# Substitutions in a nanobody against a WYL domain-containing protein

A phenylalanine projects from a helix of the target, a WYL domain-containing protein from Brevibacillus laterosporus, with aliphatic side chains and glutamates nearby. A 112-residue nanobody (VHH) is modelled against this surface. All structures and outcomes here are computed, not measured by experiment.

Target sequence: MDWLINSEQNGKNLVPFVVELTRDGTRQAKSILDLVRVVEERCDGTGWIDTRIPRTEIPFYAELVWNLGMEAMAKEPQELISYVREKIKKMAEHYQ

Starting nanobody: EVQLVESGGGLVQAGGSLRLSCVASGITISGRFLAWYRQPPGNERDWVATIVKGLPLYADSVKGRFTVSRDNAKNTLYLQMNSLEPEDTATYYCWDHRLGIWGQGTLVTVSS

Predicted starting complex, target first:
């Protein structure tokens, strides 16, 4: 498969990426993602992300959300949420 | 003209190590959002590792074995791969998020 074709397909396979952030999550996410400017902030210091990402980047964004822990709550896409739920499930099994 | 050129791939026995390089030209990699992906034979391209603002992130399958880093003076992104397994066999690609460009890839073959 020609990877130039995949770059074109990535532009066509954008999915929503929606996250709610605590105050600490907003500060952390802004620092990490400042070059892409996707983090919005409320007056109370909490924040959110509401953008579109290529499907091929879902595992990266899922690991980023996982890294933020309780400071982030992903709302979309479902594939990303499923990734995070699998990690939670494995962690719970580990402590049984 | 912006180019990403991967190198360092080759044949290695399971348990071995390789270091991949991605040399950028036409851009400065400092502060950029760069990643490693891999495509196993007959499969889709999978995310491996990203370094963003000094934060390394890894796919679960490579955590503890692979280390992503960069050398701004050499304009180069690195992937140190240790404890290689046959499942790591793939063509490895460097990706720049902002420009949406890929390198041409470097083949890593891990024999059992």
């Amino acid at each position: 498969m020609d990877w130039l074709i995949n770059s074109e397909q990535n532009g066509k396979n954008l999915v929503p990426f929606v996250v709610e952030l605590t105050r600490d999550g907003t500060r952390q996410a802004k620092s990490i993602l400042d070059l892409v400017r996707v983090v919005e902030e409320r007056c109370d210091g909490t924040g959110w992300i509401d953008t579109r990402i290529p499907r091929t980047e879902i595992p990266f964004y899922a690991e980023l959300v996982w890294n933020l822990g309780m400071e982030a709550m992903a709302k979309e896409p479902q594939e990303l949420i499923s990734y995070v739920r699998e990690k939670i499930k494995k962690m719970a099994e580990h402590y049984q | 003209e912006v180019q990403l050129v991967e190198s360092g791939g080759g044949l290695v026995q399971a348990g071995g190590s390789l270091r991949l390089s991605c040399v950028a030209s036409g851009i400065t990699i400092s502060g950029r959002f760069l990643a490693w992906y891999r495509q196993p034979p007959g499969n889709e391209r999978d995310w491996v590792a990203t370094i963003v603002k000094g934060l390394p992130l890894y796919a679960d399958s490579v955590k503890g074995r692979f280390t992503v880093s960069r050398d701004n003076a050499k304009n180069t992104l690195y992937l140190q791969m240790n404890s290689l397994e046959p499942e790591d066999t793939a063509t490895y690609y460097c990706w720049d998020h902002r420009l949406g460009i890929w390198g041409q890839g470097t083949l890593v073959t891990v024999s059992s």

Numbering runs sequentially along each chain and follows no antibody scheme. At the start, binder F33, W47, T50 and L57 surround that phenylalanine, target F60, while binder V52, K53 and L55 gather around target I32. Each round makes substitutions in the baseline, the best nanobody so far, and is judged against it.

## Round 1: F33->V + K53->H + H97->Y

The predicted binding outlook for F33->V + K53->H + H97->Y is strongly negative. In the baseline, binder F33 rests on target V36 and F60, binder K53 forms a salt bridge with target D34, and binder H97 hydrogen-bonds to target E57. Valine offers less surface and histidine is mostly uncharged, which may cost packing and the bridge. The variant has no reliable pose, however, and no single substitution can be blamed.

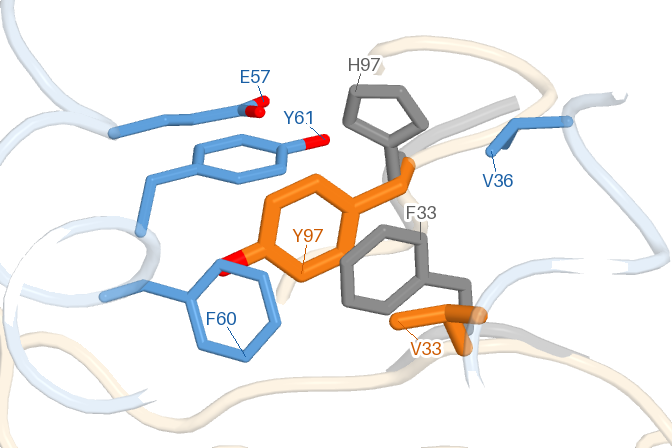
H97->Y and F33->V laid onto the earlier pose, with old side chains gray, new ones orange and target V36, E57 and F60 blue. The close-ups each come from a single predicted structure, whose polar contacts are dashed; a bond that most other predictions lack is treated as absent in the text.

## Round 2: L57->K

L57->K greatly weakens predicted affinity for the target. Binder L57, in CDR2, lies against target F60 and L64, and with lysine the nanobody cannot be placed with confidence. A charged group probably fits poorly where leucine covers a nonpolar patch.

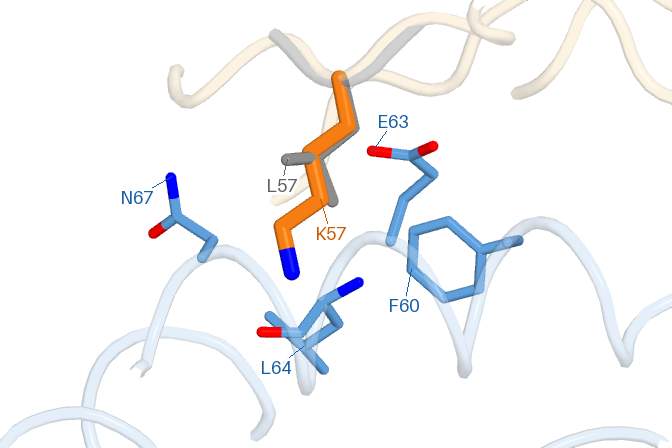
L57->K laid onto the earlier pose, beside target F60, E63, L64 and N67.

## Round 3: L57->H

Next comes L57->H, and modelled binding worsens sharply. Again no dependable pose emerges. Since a polar ring fares as poorly as a charged chain, target F60 and L64 seem to favor leucine's hydrophobic character and shape.

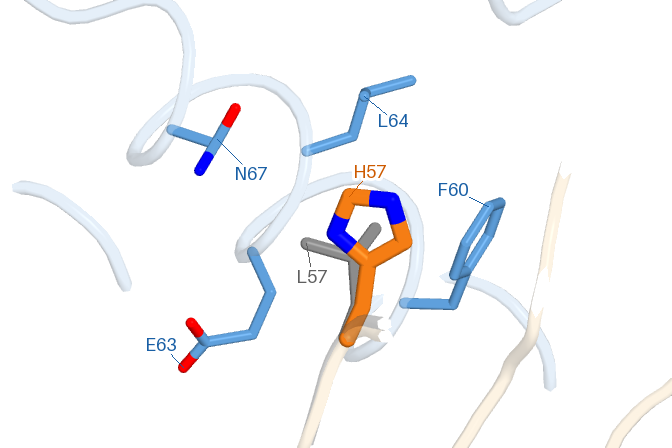
L57->H superimposed on the earlier pose, with target F60 and L64.

## Round 4: G31->D + T50->H + V52->L

The G31->D + T50->H + V52->L variant's affinity is expected to sink far below the baseline's. Binder G31 in CDR1 only grazes target L35, while CDR2 residues T50 and V52 meet target F60 and I32, respectively. Larger side chains may crowd these contacts, but the variant's placement is too uncertain to tell.

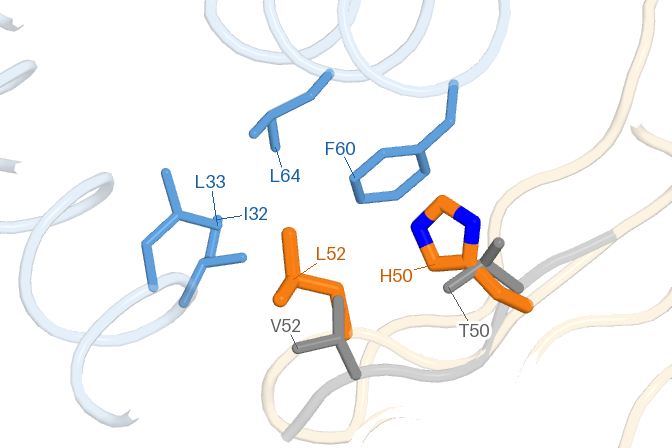
T50->H and V52->L laid onto the earlier pose, near target I32 and F60.

## Round 5: G31->D + L55->F + L57->N

As a result of G31->D + L55->F + L57->N, predicted affinity decreases steeply. No convincing pose remains. Binder L55, which touches target I32, becomes bulkier, and a charge appears near target L35. Polar asparagine at binder position 57 is a plausible cause given the lysine and histidine results, though it is not tested alone.

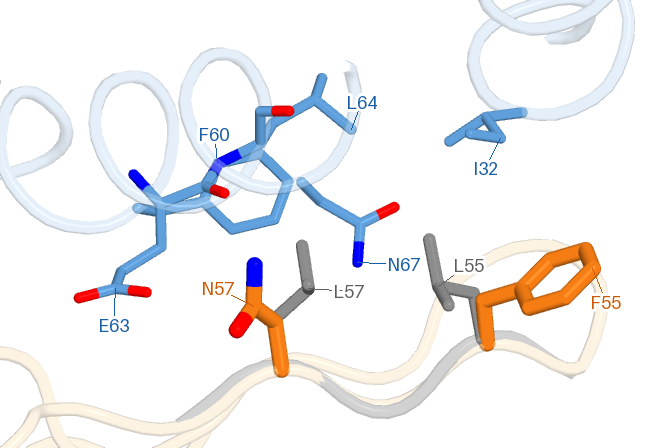
L57->N and L55->F overlaid on the earlier pose, with target I32, F60 and L64.

## Round 6: F33->L + H97->Y + G100->R

The prediction classes F33->L + H97->Y + G100->R as affinity-enhancing. In CDR1, leucine keeps the contact with target F60 but loses target V36. In CDR3, tyrosine trades histidine's contact with target V36 and hydrogen bond to target E57 for packing against target E57 and F60. Binder R100 forms a salt bridge with target E57, whereas glycine only brushes target S7.

Elsewhere, binder R32 gains contact with target L35, and binder R98 approaches the like-charged target R37. The salt bridge and aromatic packing plausibly help, but their shares are unknown. All three substitutions enter the baseline.

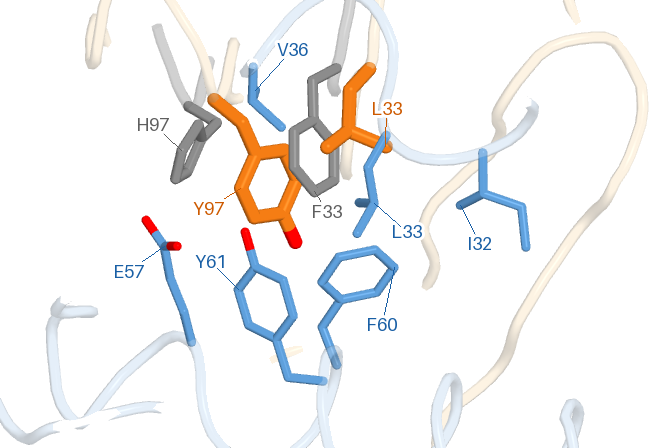
F33->L and H97->Y among target V36, E57 and F60.

## Round 7: P56->T

For P56->T, the computed binding outlook is strongly positive. Neither residue at this CDR2 position touches the target steadily, so contacts do not explain the gain. Proline restricts the backbone, and replacing it may let the neighboring binder L55 and L57 settle better. T56 is carried forward in the new baseline.

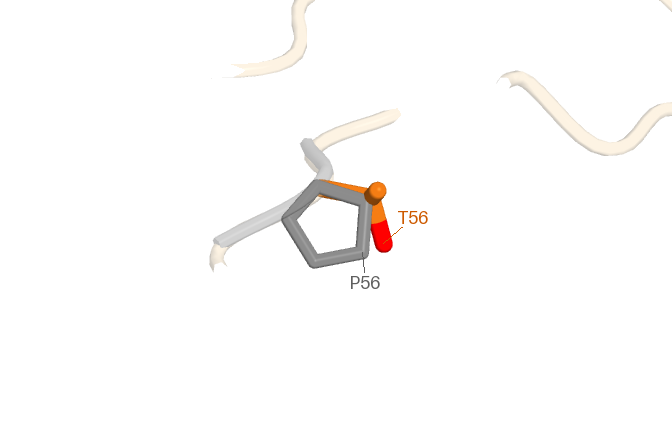
P56->T, with no target residue close enough to draw.

## Round 8: G54->S

G54->S leaves predicted affinity about as it is. This CDR2 position makes no lasting target contact before or after, and it appears to tolerate a small polar side chain. The baseline keeps glycine.

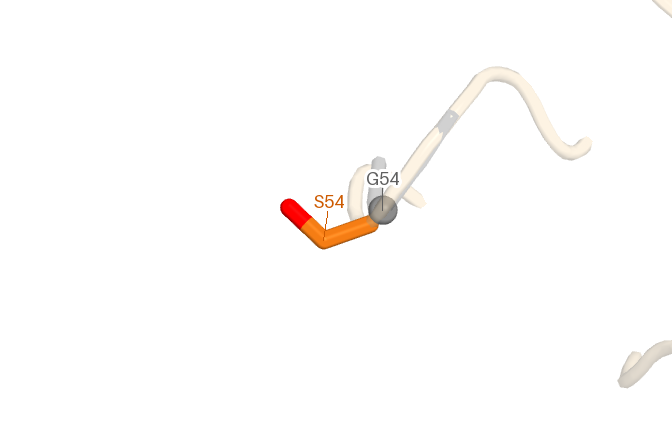
G54->S, with no target residue within drawing range.

## Round 9: L55->T + Y58->L + R100->Q

With L55->T + Y58->L + R100->Q, modelled binding worsens greatly. In the baseline, binder R100 lies against target P54 and pairs with target E57, a salt bridge that neutral glutamine cannot make. Threonine also offers target I32 less nonpolar surface, while binder Y58 has only a glancing contact with target E63 to lose. Without a trustworthy pose, these explanations remain inferences.

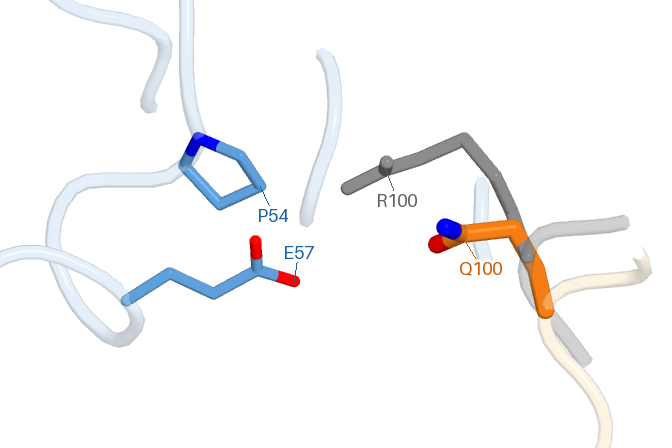
R100->Q with target P54 and E57.

## Round 10: L33->P + Y97->R + R100->P

The L33->P + Y97->R + R100->P variant's computed affinity falls far below the baseline's. Binder L33, which in the current baseline touches both target V36 and F60, becomes a proline that skims target D34. Binder residue 97 leaves target E57 and F60 for D34, and residue 100 gives up target P54 and E57, scarcely reaching target L4.

The nanobody shifts, losing the contacts of its R32 with target L35 and its K53 with target D34. Framework Y37 now packs against and hydrogen-bonds to target E57, apparently too little to compensate.

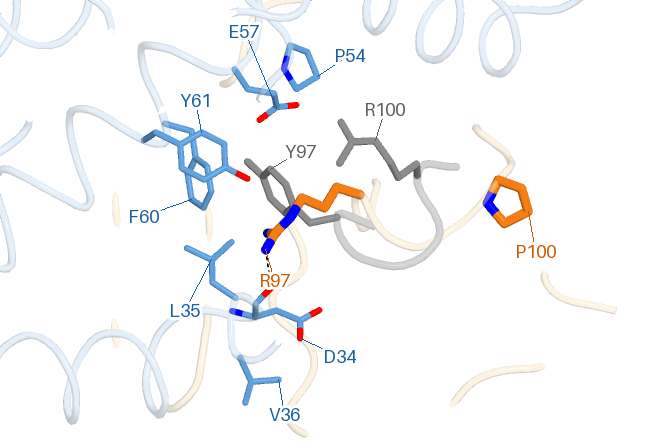
Y97->R and R100->P with target D34, P54, E57 and F60.

## Round 11: L33->A

As a result of L33->A, expected affinity drops sharply. Leucine reaches target V36 and F60, but alanine holds no steady contact. The pose moves, and binder K53 loses its salt bridge with target D34. This single substitution suggests that hydrophobic bulk in CDR1 also helps position the neighboring loop.

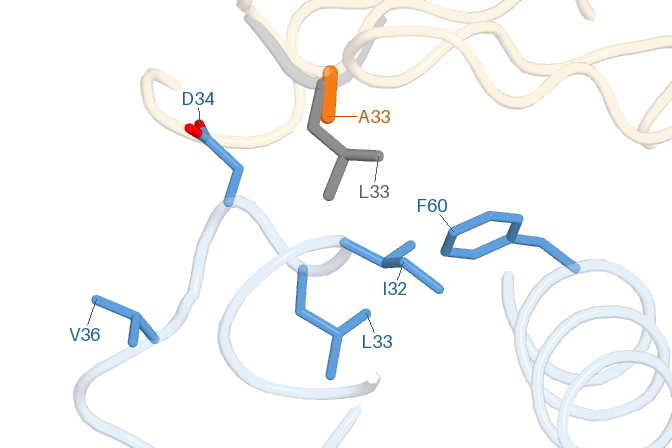
L33->A with target D34, V36 and F60.

## Round 12: Y58->H

Y58->H is classed as affinity-neutral in the prediction. Either ring at this CDR2 position just brushes target E63, so there is probably little to gain or lose. The baseline retains tyrosine.

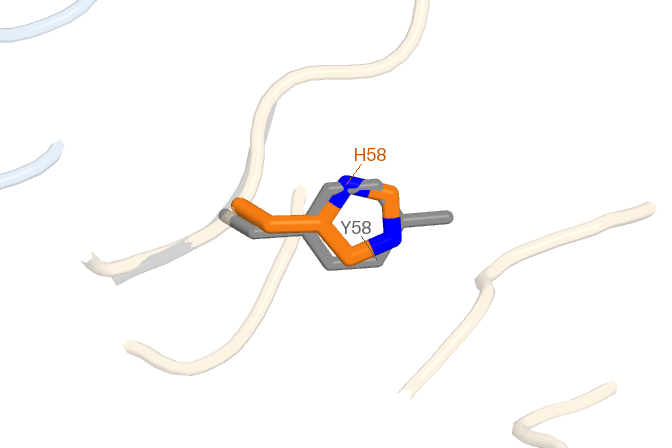
Y58->H, with no target residue near enough to show.

## Round 13: L33->M + T50->W + L55->T

The modelled outlook for L33->M + T50->W + L55->T is very poor. Binder L33 and T50 both touch target F60, and binder L55 touches target I32, but the variant finds no credible pose. Tryptophan may overfill the space that threonine occupies, although either accompanying substitution could contribute.

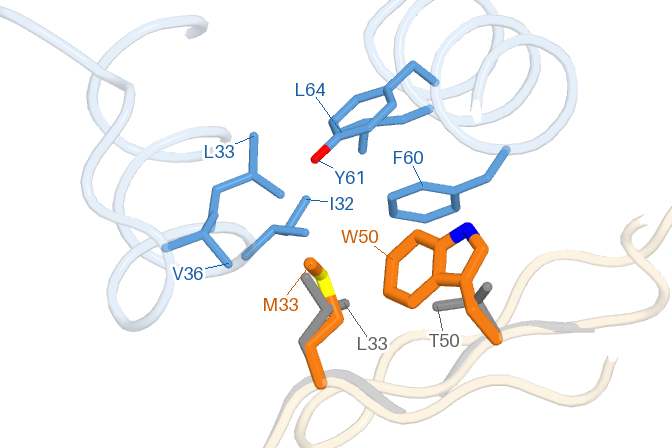
L33->M and T50->W laid onto the earlier pose, near target I32, V36 and F60.

## Round 14: I101->E

I101->E leaves computed affinity essentially unchanged. Neither side chain at this CDR3 position engages the target steadily, which may be why a charge is tolerated. Binder W95 gains a hydrogen bond to target E57 without clear benefit, so an added contact need not mean a better design. The substitution is not kept.

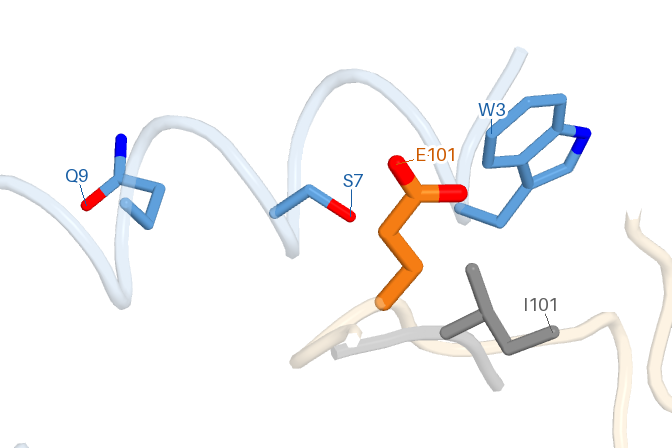
I101->E with target W3, S7 and Q9.

## Round 15: L33->V + Y58->H + W95->G

In the case of L33->V + Y58->H + W95->G, predicted binding becomes much worse. Valine loses leucine's hold on target V36 and F60 and only grazes target I32. Glycine drops binder W95's faint contact with target E57, while histidine still brushes target E63.

In the shifted pose, binder Y37 and R45 meet target W3, and binder R98 moves from target R37 toward V36. Binder K53 loses target D34, however, and binder Y97 loses target F60. Since Y58->H alone is neutral, suspicion falls on the other two substitutions, with valine echoing alanine's short reach.

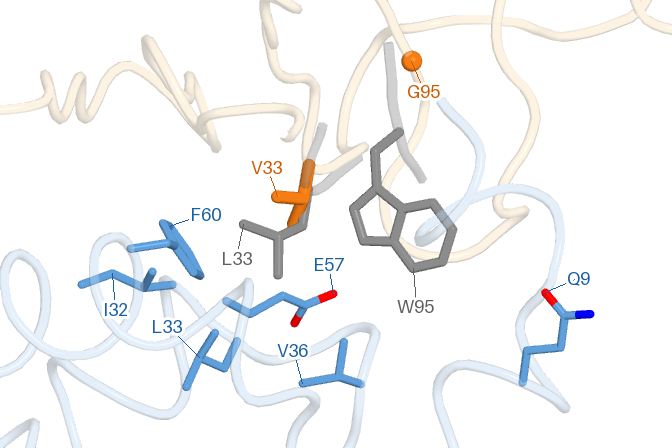
L33->V and W95->G with target I32, V36, E57 and F60.

## Round 16: T50->Y + Y97->Q + R98->W

The T50->Y + Y97->Q + R98->W variant's affinity is predicted to land far below the baseline's. Its pose is uncertain. Glutamine removes the ring lying against target E57 and F60, and tryptophan replaces an arginine that contacts target L35. Tyrosine may crowd target F60, as proposed for other large residues at binder position 50, though none is tested alone.

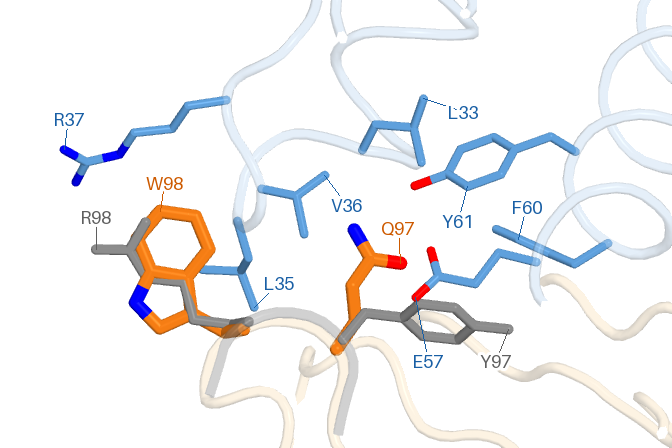
Y97->Q and R98->W overlaid on the earlier pose, with target L35, R37, E57 and F60.

## Round 17: G54->S + R98->G + L99->I

As a result of G54->S + R98->G + L99->I, predicted affinity increases. Binder R98, in CDR3, packs against target L35 and hydrogen-bonds to its backbone, but also sits near the positive target R37. Glycine gives up nearly all that contact and removes the like-charge pairing. Binder positions 54 and 99 still lack steady target contacts, while binder K53 gains hydrogen bonding to target S31.

Relief of repulsion is a reasonable explanation, and G54->S alone is neutral, but nothing isolates R98->G. All three substitutions join the baseline.

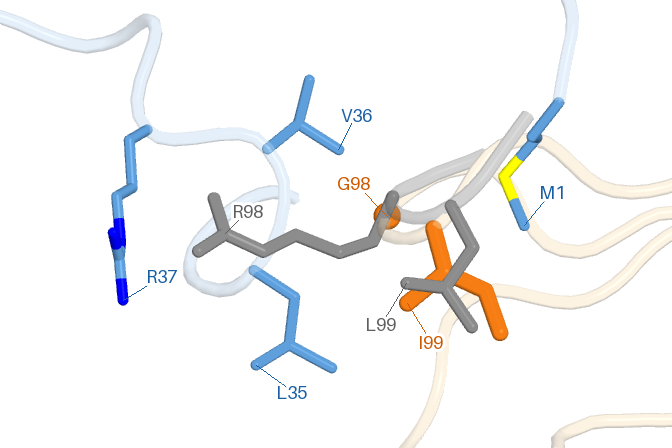
R98->G and L99->I with target L35, V36 and R37.

## Round 18: V52->I + T56->A + R100->P

The prediction classes V52->I + T56->A + R100->P as strongly affinity-reducing. No reliable pose is found. Proline cannot keep arginine's salt bridge with target E57 and may distort CDR3. Isoleucine adds bulk against target I32, and alanine alters binder position 56, which can matter without touching the target. Any of these could contribute, and the baseline stands.

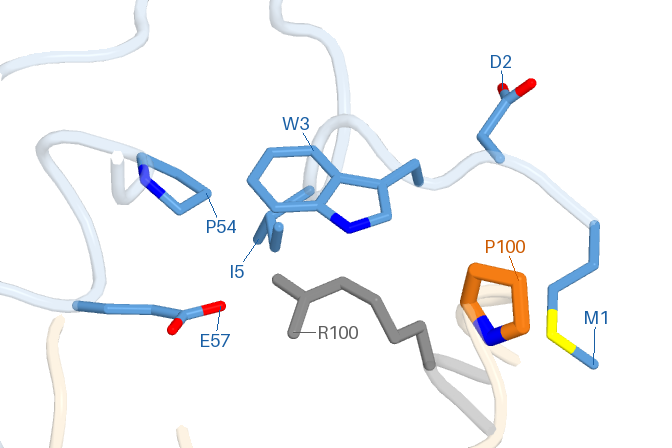
R100->P laid onto the earlier pose, with target W3, P54 and E57.

## The final design

The best design is that of round 17, carrying F33->L + G54->S + P56->T + H97->Y + R98->G + L99->I + G100->R. Its interface is modelled with confidence, and its predicted binding is far better than the starting nanobody's.

Final sequence: EVQLVESGGGLVQAGGSLRLSCVASGITISGRLLAWYRQPPGNERDWVATIVKSLTLYADSVKGRFTVSRDNAKNTLYLQMNSLEPEDTATYYCWDYGIRIWGQGTLVTVSS

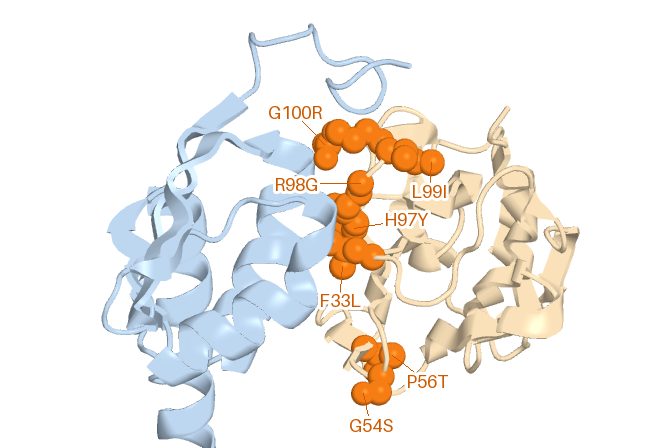
The whole final complex, with the target pale blue, the binder pale orange and side chains that differ from the start as orange spheres.

## What this target wants from a binder

The predictions favor a close-fitting, largely hydrophobic collar around target F60, formed by binder L33, W47, T50, L57 and Y97. The clearest evidence supports leucine at binder positions 33 and 57, where single substitutions are very costly. Combined substitutions also point to a small residue at 50 and an aromatic one at 97. Nearby, the aliphatic binder V52 and L55 cover target I32, and binder R32 rests on target L35.

Around this core, the favored designs pair opposite charges: binder K53 with target D34, binder R100 with target E57, and the untested framework K63 and D60 with target E63 and K87, respectively. Loop residues matter too, since threonine is strongly preferred to proline at binder position 56 despite making no steady contact.

The predictions argue against polar or charged residues at binder position 57 and short side chains at 33. More tentatively, they disfavor large rings at 50, loss of the positive charge at 53 or 100, and a positive charge beside target R37.